Mutating a minibinder against DNA polymerase III subunit delta'

The target is DNA polymerase III subunit delta' from Bacillales.

Target sequence: MKEQFLHLIENQKLSHAYLFEGDNEVVTSFSQWLTQAYFCKDGKACGECSTCRRVYSSNHPDVHTIAPEGRNIKIDQVRELLSEAAYMGLEGSKKVFIIKEADKLNVQSANALLKFIEEPSHNTLIMLLCSSSDSILKTILSRVQVVKFKPGNTLERTARSKGINLPSLPIYATFMSSYMEYETIVDVSEDWVTLVKNTMEANRLQAIFKVECEWDKVFDDKKYKMISIQLINSYVKSLWQAKKGQLNAWNLKNPKFSWAKLILMQNAADELLRGYYSNQHYILGLENFFLIINEKQTSHS

Starting binder sequence: MEISLRRMIRILIRFKKEYQLEQDEFADKMEEAIEKSGGRTNTVGQVFRLLRRVLRYFGLDPEDFKKRFLEYIELFR

In silico complex, binder last:
Amino acid sequence: MKEQFLHLIENQKLSHAYLFEGDNEVVTSFSQWLTQAYFCKDGKACGECSTCRRVYSSNHPDVHTIAPEGRNIKIDQVRELLSEAAYMGLEGSKKVFIIKEADKLNVQSANALLKFIEEPSHNTLIMLLCSSSDSILKTILSRVQVVKFKPGNTLERTARSKGINLPSLPIYATFMSSYMEYETIVDVSEDWVTLVKNTMEANRLQAIFKVECEWDKVFDDKKYKMISIQLINSYVKSLWQAKKGQLNAWNLKNPKFSWAKLILMQNAADELLRGYYSNQHYILGLENFFLIINEKQTSHS
Amino acid sequence: MEISLRRMIRILIRFKKEYQLEQDEFADKMEEAIEKSGGRTNTVGQVFRLLRRVLRYFGLDPEDFKKRFLEYIELFR
Repeated sequence: MKEQFLHLIENQKLSHAYLFEGDNEVVTSFSQWLTQAYFCKDGKACGECSTCRRVYSSNHPDVHTIAPEGRNIKIDQVRELLSEAAYMGLEGSKKVFIIKEADKLNVQSANALLKFIEEPSHNTLIMLLCSSSDSILKTILSRVQVVKFKPGNTLERTARSKGINLPSLPIYATFMSSYMEYETIVDVSEDWVTLVKNTMEANRLQAIFKVECEWDKVFDDKKYKMISIQLINSYVKSLWQAKKGQLNAWNLKNPKFSWAKLILMQNAADELLRGYYSNQHYILGLENFFLIINEKQTSHS
Repeated sequence: MEISLRRMIRILIRFKKEYQLEQDEFADKMEEAIEKSGGRTNTVGQVFRLLRRVLRYFGLDPEDFKKRFLEYIELFR
């Protein structure tokens, strides 16, 4: 999905209005990513520039969001959004408008938005987020690009509704979309996170010994080997968040090592994943990864 | 005779398994010994001297493992 939208942005074919249908967390997360990609100079949602950081923290002045106050979205909220849109049309800068839980618009509010959707200023991106398009006025549906998201990104919600509340669940949710997939490994899910964490935090030879002596026996199926690599990538993502002082799925503290070290780890994690898709030997690939990330950097005056 | 890092690692794992050494402690002592020697593991002789020092820490007789070390060198050519 993200690659398709990056292509649209690159070729200047991005629509001015979308409806994202799916679970609230999924559509909210995607709308935030697309907003970052829309404003980011590289068009990639890099996460590092001031623009991407402002979008993430909900502090970007050109991003306007409305959501229900209580049970529904009030007409005054829509009128204020439309007033902001009319003012900004004079400036010519990029603007993003996000309507969360758009299925809670009443008919009056939906009709007020219709003119905005039909006659947008250029450089405007409108995103309506909803759980179901059934409640959305059909005249709106006919004027927006509808994108449906699979419910499989609700792993945490589904697992918790079934009485599963393991500490590692948020970690698997960072890369795993299917509850059925998670269910097949739930009995070992905590042990796998522990092994990966201990290996990532080990010194060079400790990490290599764990890979040689434990990982191939623990991740003894091609599917499980892929999960182990996804856990590594999830850990590296959490290191980025921790270094920015953000909450993360692995509950990591701010790492002491440099940003340069973190970039090296990310590049190595990307290469490990790419190599596995290209049939690189699992243990040899892991050993190379752990040798790279544990290589000592020489510091000289 | 030259030895690659990966060949050294294979040999170390064989010693860990055969002598039932605690995995993390053996790895730590090997890393410590490598650092103190300036990081050099390029020759069979260098690796043997490092391993000898570490295995003595674990209370092993150098003569017991010298023969095994030479056997592992041939095994992992």

All structures here are modeled, and every effect on binding is a prediction rather than a measurement.

Round 1 makes L5F+E35D in the starting binder, and predicted binding is stronger. In helix 1, Leu5 rests against the target's Leu291, while the larger Phe5 also reaches Arg204 and Ile208. In helix 2, Asp35 keeps the salt bridge to target Lys296. The ring's wider reach is a plausible cause, though neither mutation is tested alone. This design becomes the reference.

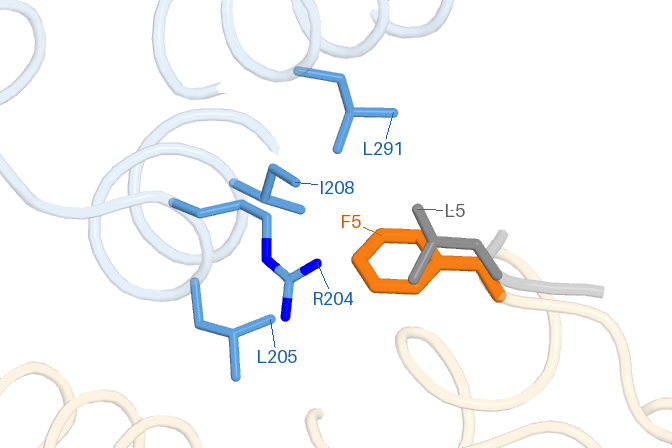
L5F with target Arg204, Leu205, Ile208 and Leu291, showing the old side chain in gray, the new in orange and target residues in blue. Here and below, any dashes link polar atoms that lie close in one sampled model; the text follows the consensus of the predictions, so the two can differ.

Round 2 tries A27G+K36R+R49E, which comes out about level with the reference in the prediction. Ala27 in helix 2 nestles against target Leu205, Gln206 and Phe209, which glycine only grazes. Binder positions 36 and 49 make no lasting contact before or after. Losing the methyl group seems tolerable in this combination, but the reference stays.

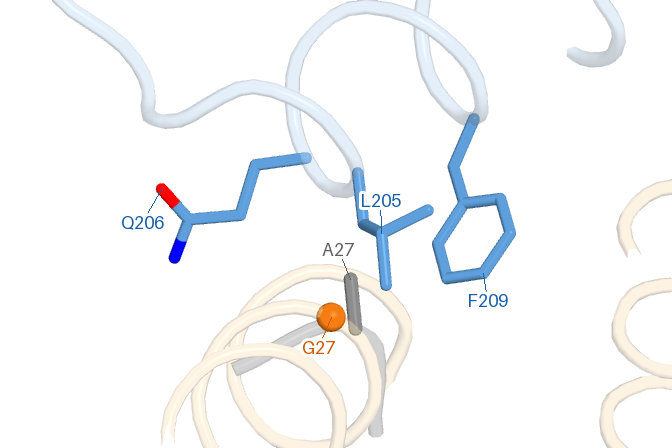
A27G beside target Leu205, Gln206 and Phe209.

In round 3, R6H+I9M+E31S is predicted to bind far worse. His6 trades arginine's salt bridge with target Glu287 for a hydrogen bond to Asn288, and Met9 extends beyond target Ile208 to Leu205 and Phe209. Ser31 loses glutamate's salt bridge to target Arg204 and its hydrogen bond to the Leu205 backbone. The added packing probably cannot repay two lost charge pairs.

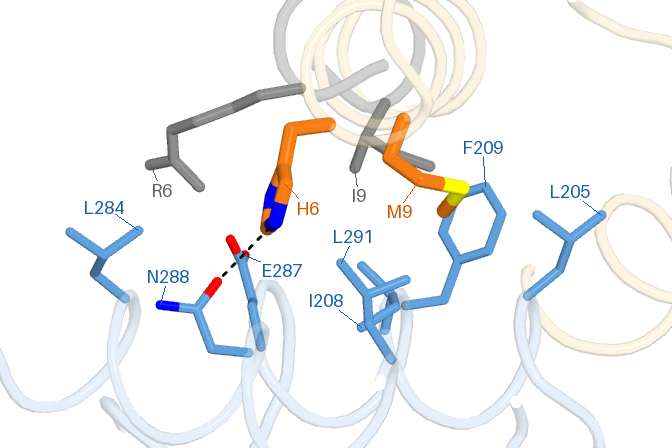
R6H and I9M with target Leu205, Ile208, Phe209, Leu284, Glu287, Asn288 and Leu291.

Round 4 brings A27I+D28E+E31D, and predicted binding is much weaker. Ile27 touches the same residues as alanine, but Glu28 drops the hydrogen bond to target Asn203, and the shorter Asp31 bonds to Asn203 instead of pairing with Arg204. Binder Asp24 also loses its bonds to target Gln206 and Lys210, so extra bulk at position 27 may be displacing helix 2.

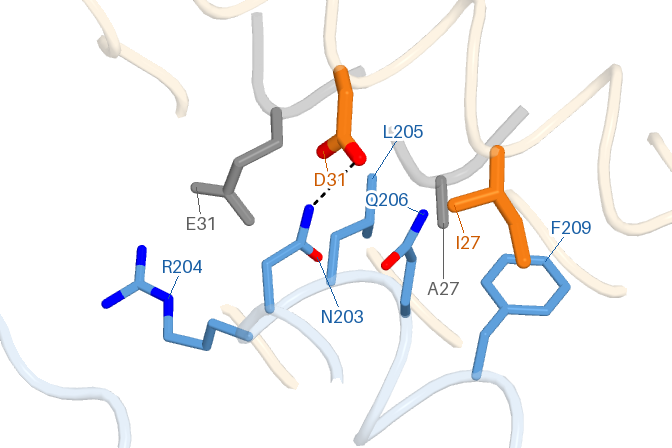
E31D and A27I with target Asn203, Arg204, Leu205, Gln206 and Phe209.

R6T+Q23L, in round 5, comes out far behind in the prediction. Arg6 lies against target Leu284 and pairs with Glu287, whereas threonine finds no steady partner. Leu23 stays on target Phe209 and Cys213 and adds Lys210, but cannot make glutamine's hydrogen bond to Glu214. Either polar loss could contribute.

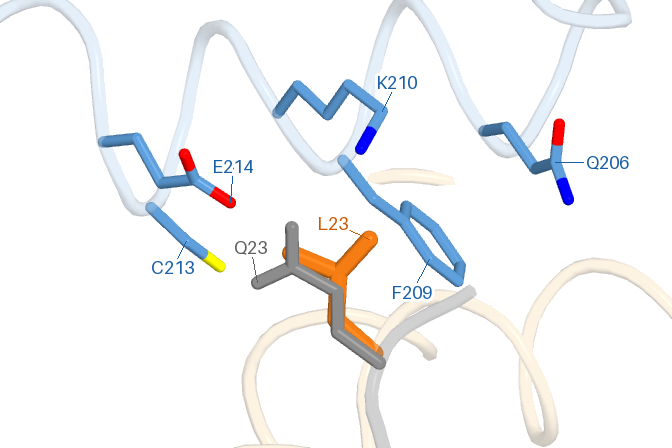
Q23L among target Gln206, Phe209, Lys210, Cys213 and Glu214.

Round 6 combines I13L+Q23L+L60V and is predicted to bind worse. Leu13 keeps isoleucine's contacts with target Phe209, Glu212 and Cys213, and binder position 60, in a loop, has no stable contact either way. Leu23 again gives up the bond to target Glu214, a likely cost, while binder Phe5 slips off target Arg204 and Ile208.

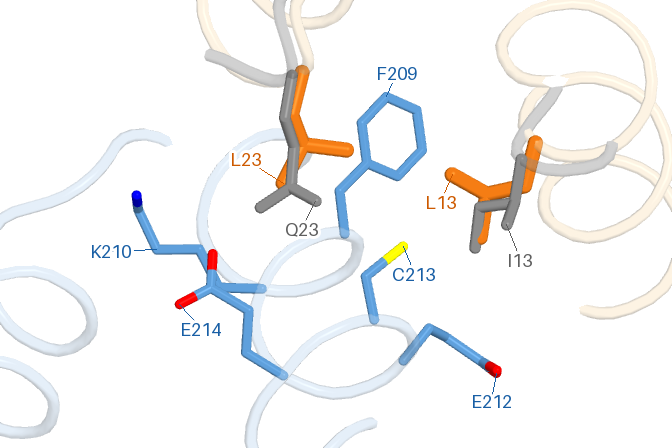
Q23L and I13L with target Phe209, Lys210, Glu212, Cys213 and Glu214.

With K16R+F26Y+E31Q in round 7, predicted binding is far weaker. Arg16, like lysine, only brushes target Cys213, and Tyr26 sits on target Phe209 as phenylalanine does. Gln31 preserves the hydrogen bond to the target's Leu205 backbone but, being neutral, forms no salt bridge with Arg204. That suggests the charge matters, although the other mutations may share the cost.

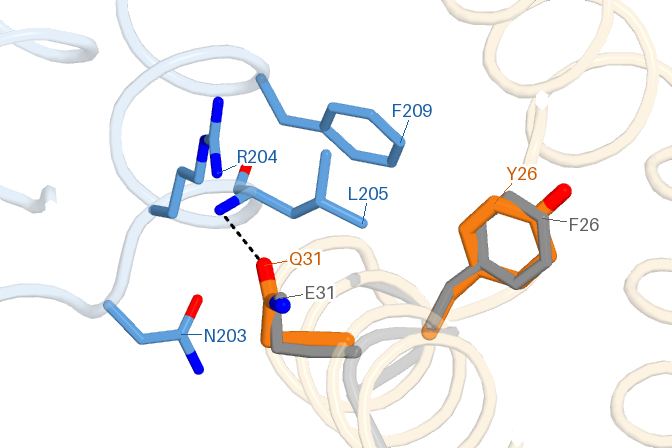
E31Q and F26Y with target Asn203, Arg204, Leu205 and Phe209.

Round 8 tests Q23I+F26W+D28N, which comes out behind in the prediction. Trp26 still meets target Phe209, and Asn28 still bonds to target Asn203. Ile23, however, leaves target Phe209 and Cys213 and lies against Glu214 without a hydrogen bond. A hydrocarbon is presumably a poorer neighbor for that carboxylate than glutamine's amide.

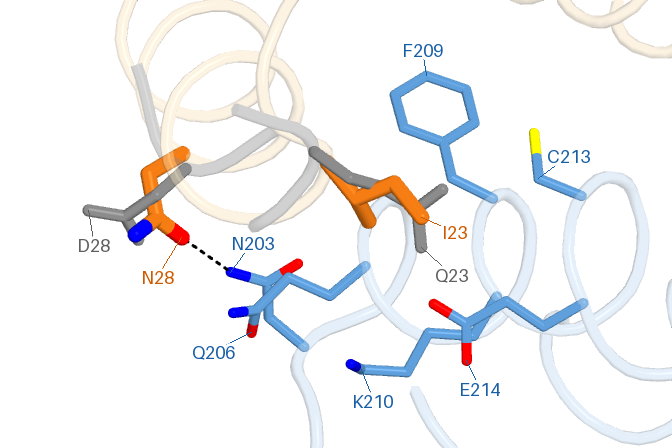
Q23I and D28N with target Asn203, Gln206, Phe209, Lys210, Cys213 and Glu214.

In round 9, L12V+F26M leaves predicted binding essentially unchanged. Both binder positions touch target Phe209 before and after, so they may need hydrophobic character more than an exact shape. Binder Glu31 loses its packing against target Arg204 and its bond to the Leu205 backbone, but retains the salt bridge. Neither mutation is carried forward.

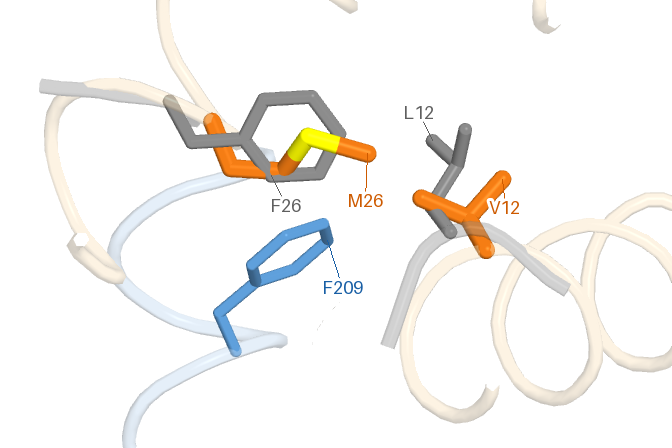
L12V and F26M around target Phe209.

Round 10 introduces I9L+I13Y+K16N, and the design is predicted to bind much worse. In the reference, Ile9 contacts target Ile208, Ile13 covers target Phe209, Glu212 and Cys213, and Lys16 is peripheral. The mutant cannot be placed reliably on the target, so crowding by the large tyrosine is only a guess.

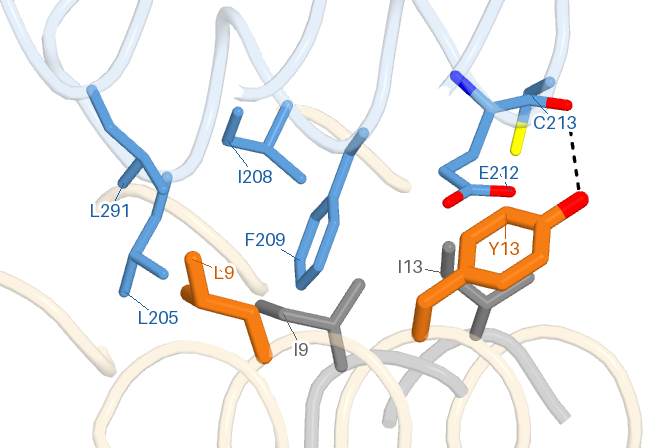
I13Y and I9L with target Leu205, Ile208, Phe209, Glu212, Cys213 and Leu291.

K16N+A27V+D28S, in round 11, comes out far behind in the prediction. Binder position 16 remains marginal, Val27 keeps alanine's neighbors, and Ser28 loses the hydrogen bond to target Asn203. As in round 4, binder Asp24 loses its bonds to target Gln206 and Lys210. A branched side chain may fit poorly at position 27, though both rounds also alter Asp28.

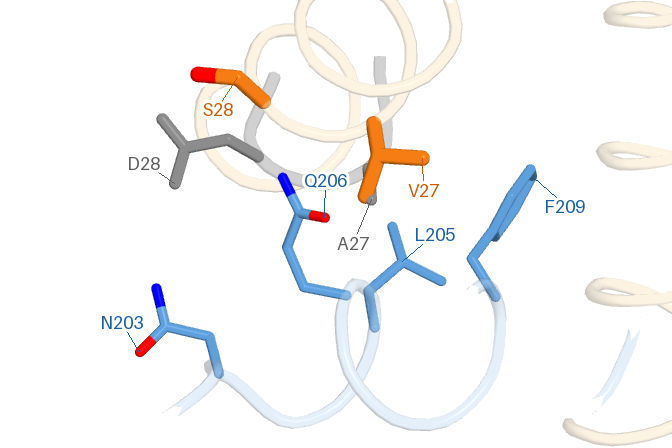
A27V and D28S with target Asn203, Leu205, Gln206 and Phe209.

Round 12 makes L12R+I34V, and predicted binding is much weaker. In the reference, Leu12 leans on target Phe209, while Ile34 only skims target Arg204 and Leu205. No dependable arrangement emerges for the mutant complex. Since valine is tolerated at position 12, placing a charge in this hydrophobic cluster is the likelier problem.

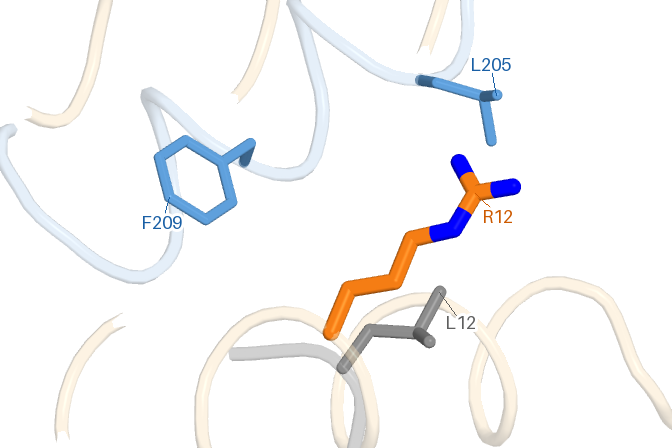
L12R near target Leu205 and Phe209.

In round 13, K36R+R53E+R56K is predicted to bind better. None of these binder positions, in helices 2 and 3, holds a steady target contact before or after. Elsewhere, binder Asp24 settles against target Gln206 and binder Phe5 leaves target Ile208. The binder becomes less positive overall, but the contacts do not explain the gain. This is the new reference.

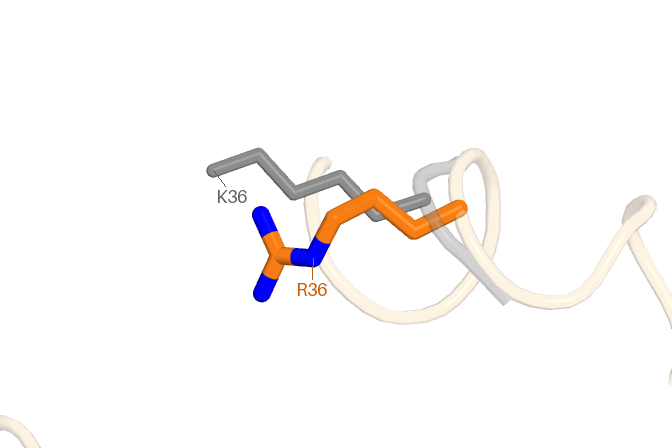
K36R, with no target residue near enough to draw.

Round 14 applies I9V+E31Q to that reference and comes out behind in the prediction. Val9 maintains isoleucine's contacts with target Ile208 and Phe209. Gln31 again sacrifices the salt bridge to target Arg204, and binder Asp28 loses a hydrogen bond to target Gln206. The weakened polar network seems the more probable cause.

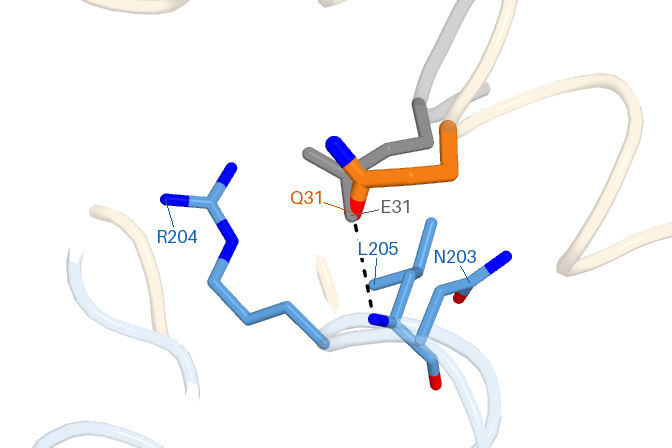
E31Q beside target Asn203, Arg204 and Leu205.

Round 15 tries A27G+M30F+E31Q, which is predicted to bind far worse. Gly27 gives up alanine's close packing, while Phe30 presses on target Leu205, which methionine hardly reaches. Gln31 hydrogen-bonds to target Arg204 but lacks both the salt bridge and the bond to the Leu205 backbone. The new contacts apparently do not make up for those lost.

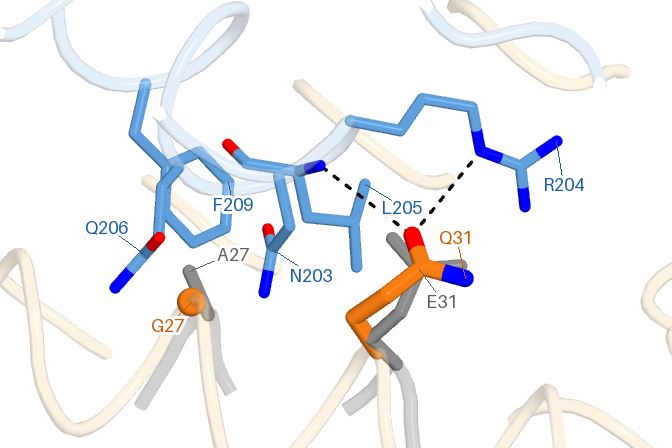
E31Q and A27G with target Asn203, Arg204, Leu205, Gln206 and Phe209.

The best design overall comes from round 13 and carries L5F+E35D+K36R+R53E+R56K. It is predicted to bind far better than the start, with a confidently modeled interface.

Final binder sequence: MEISFRRMIRILIRFKKEYQLEQDEFADKMEEAIDRSGGRTNTVGQVFRLLREVLKYFGLDPEDFKKRFLEYIELFR

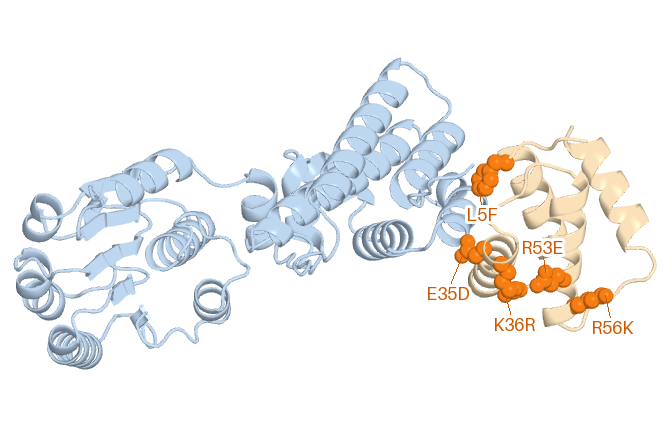
The final complex, with the target pale blue, the binder pale orange and side chains that differ from the start as orange spheres.

The predictions favor a hydrophobic cluster around target Phe209, supplied by binder Ile9, Leu12, Ile13, Phe26 and a small Ala27, with Phe5 reaching target Leu205 and Leu291. Around it they favor complementary charges: binder Glu31 with target Arg204, Asp24 with Lys210, Asp35 with Lys296, and Arg6 with Glu212 and Glu287. Binder Gln23 adds a hydrogen bond to target Glu214, as Asp28 does to target Asn203 and Gln206.

Modest hydrophobic swaps at binder positions 12 and 26 appear tolerated. The predictions argue against replacing Glu31, Arg6 or Asp28, making position 23 hydrophobic, enlarging position 27 or charging position 12. Each of these lessons is inferred from mutations made in combination.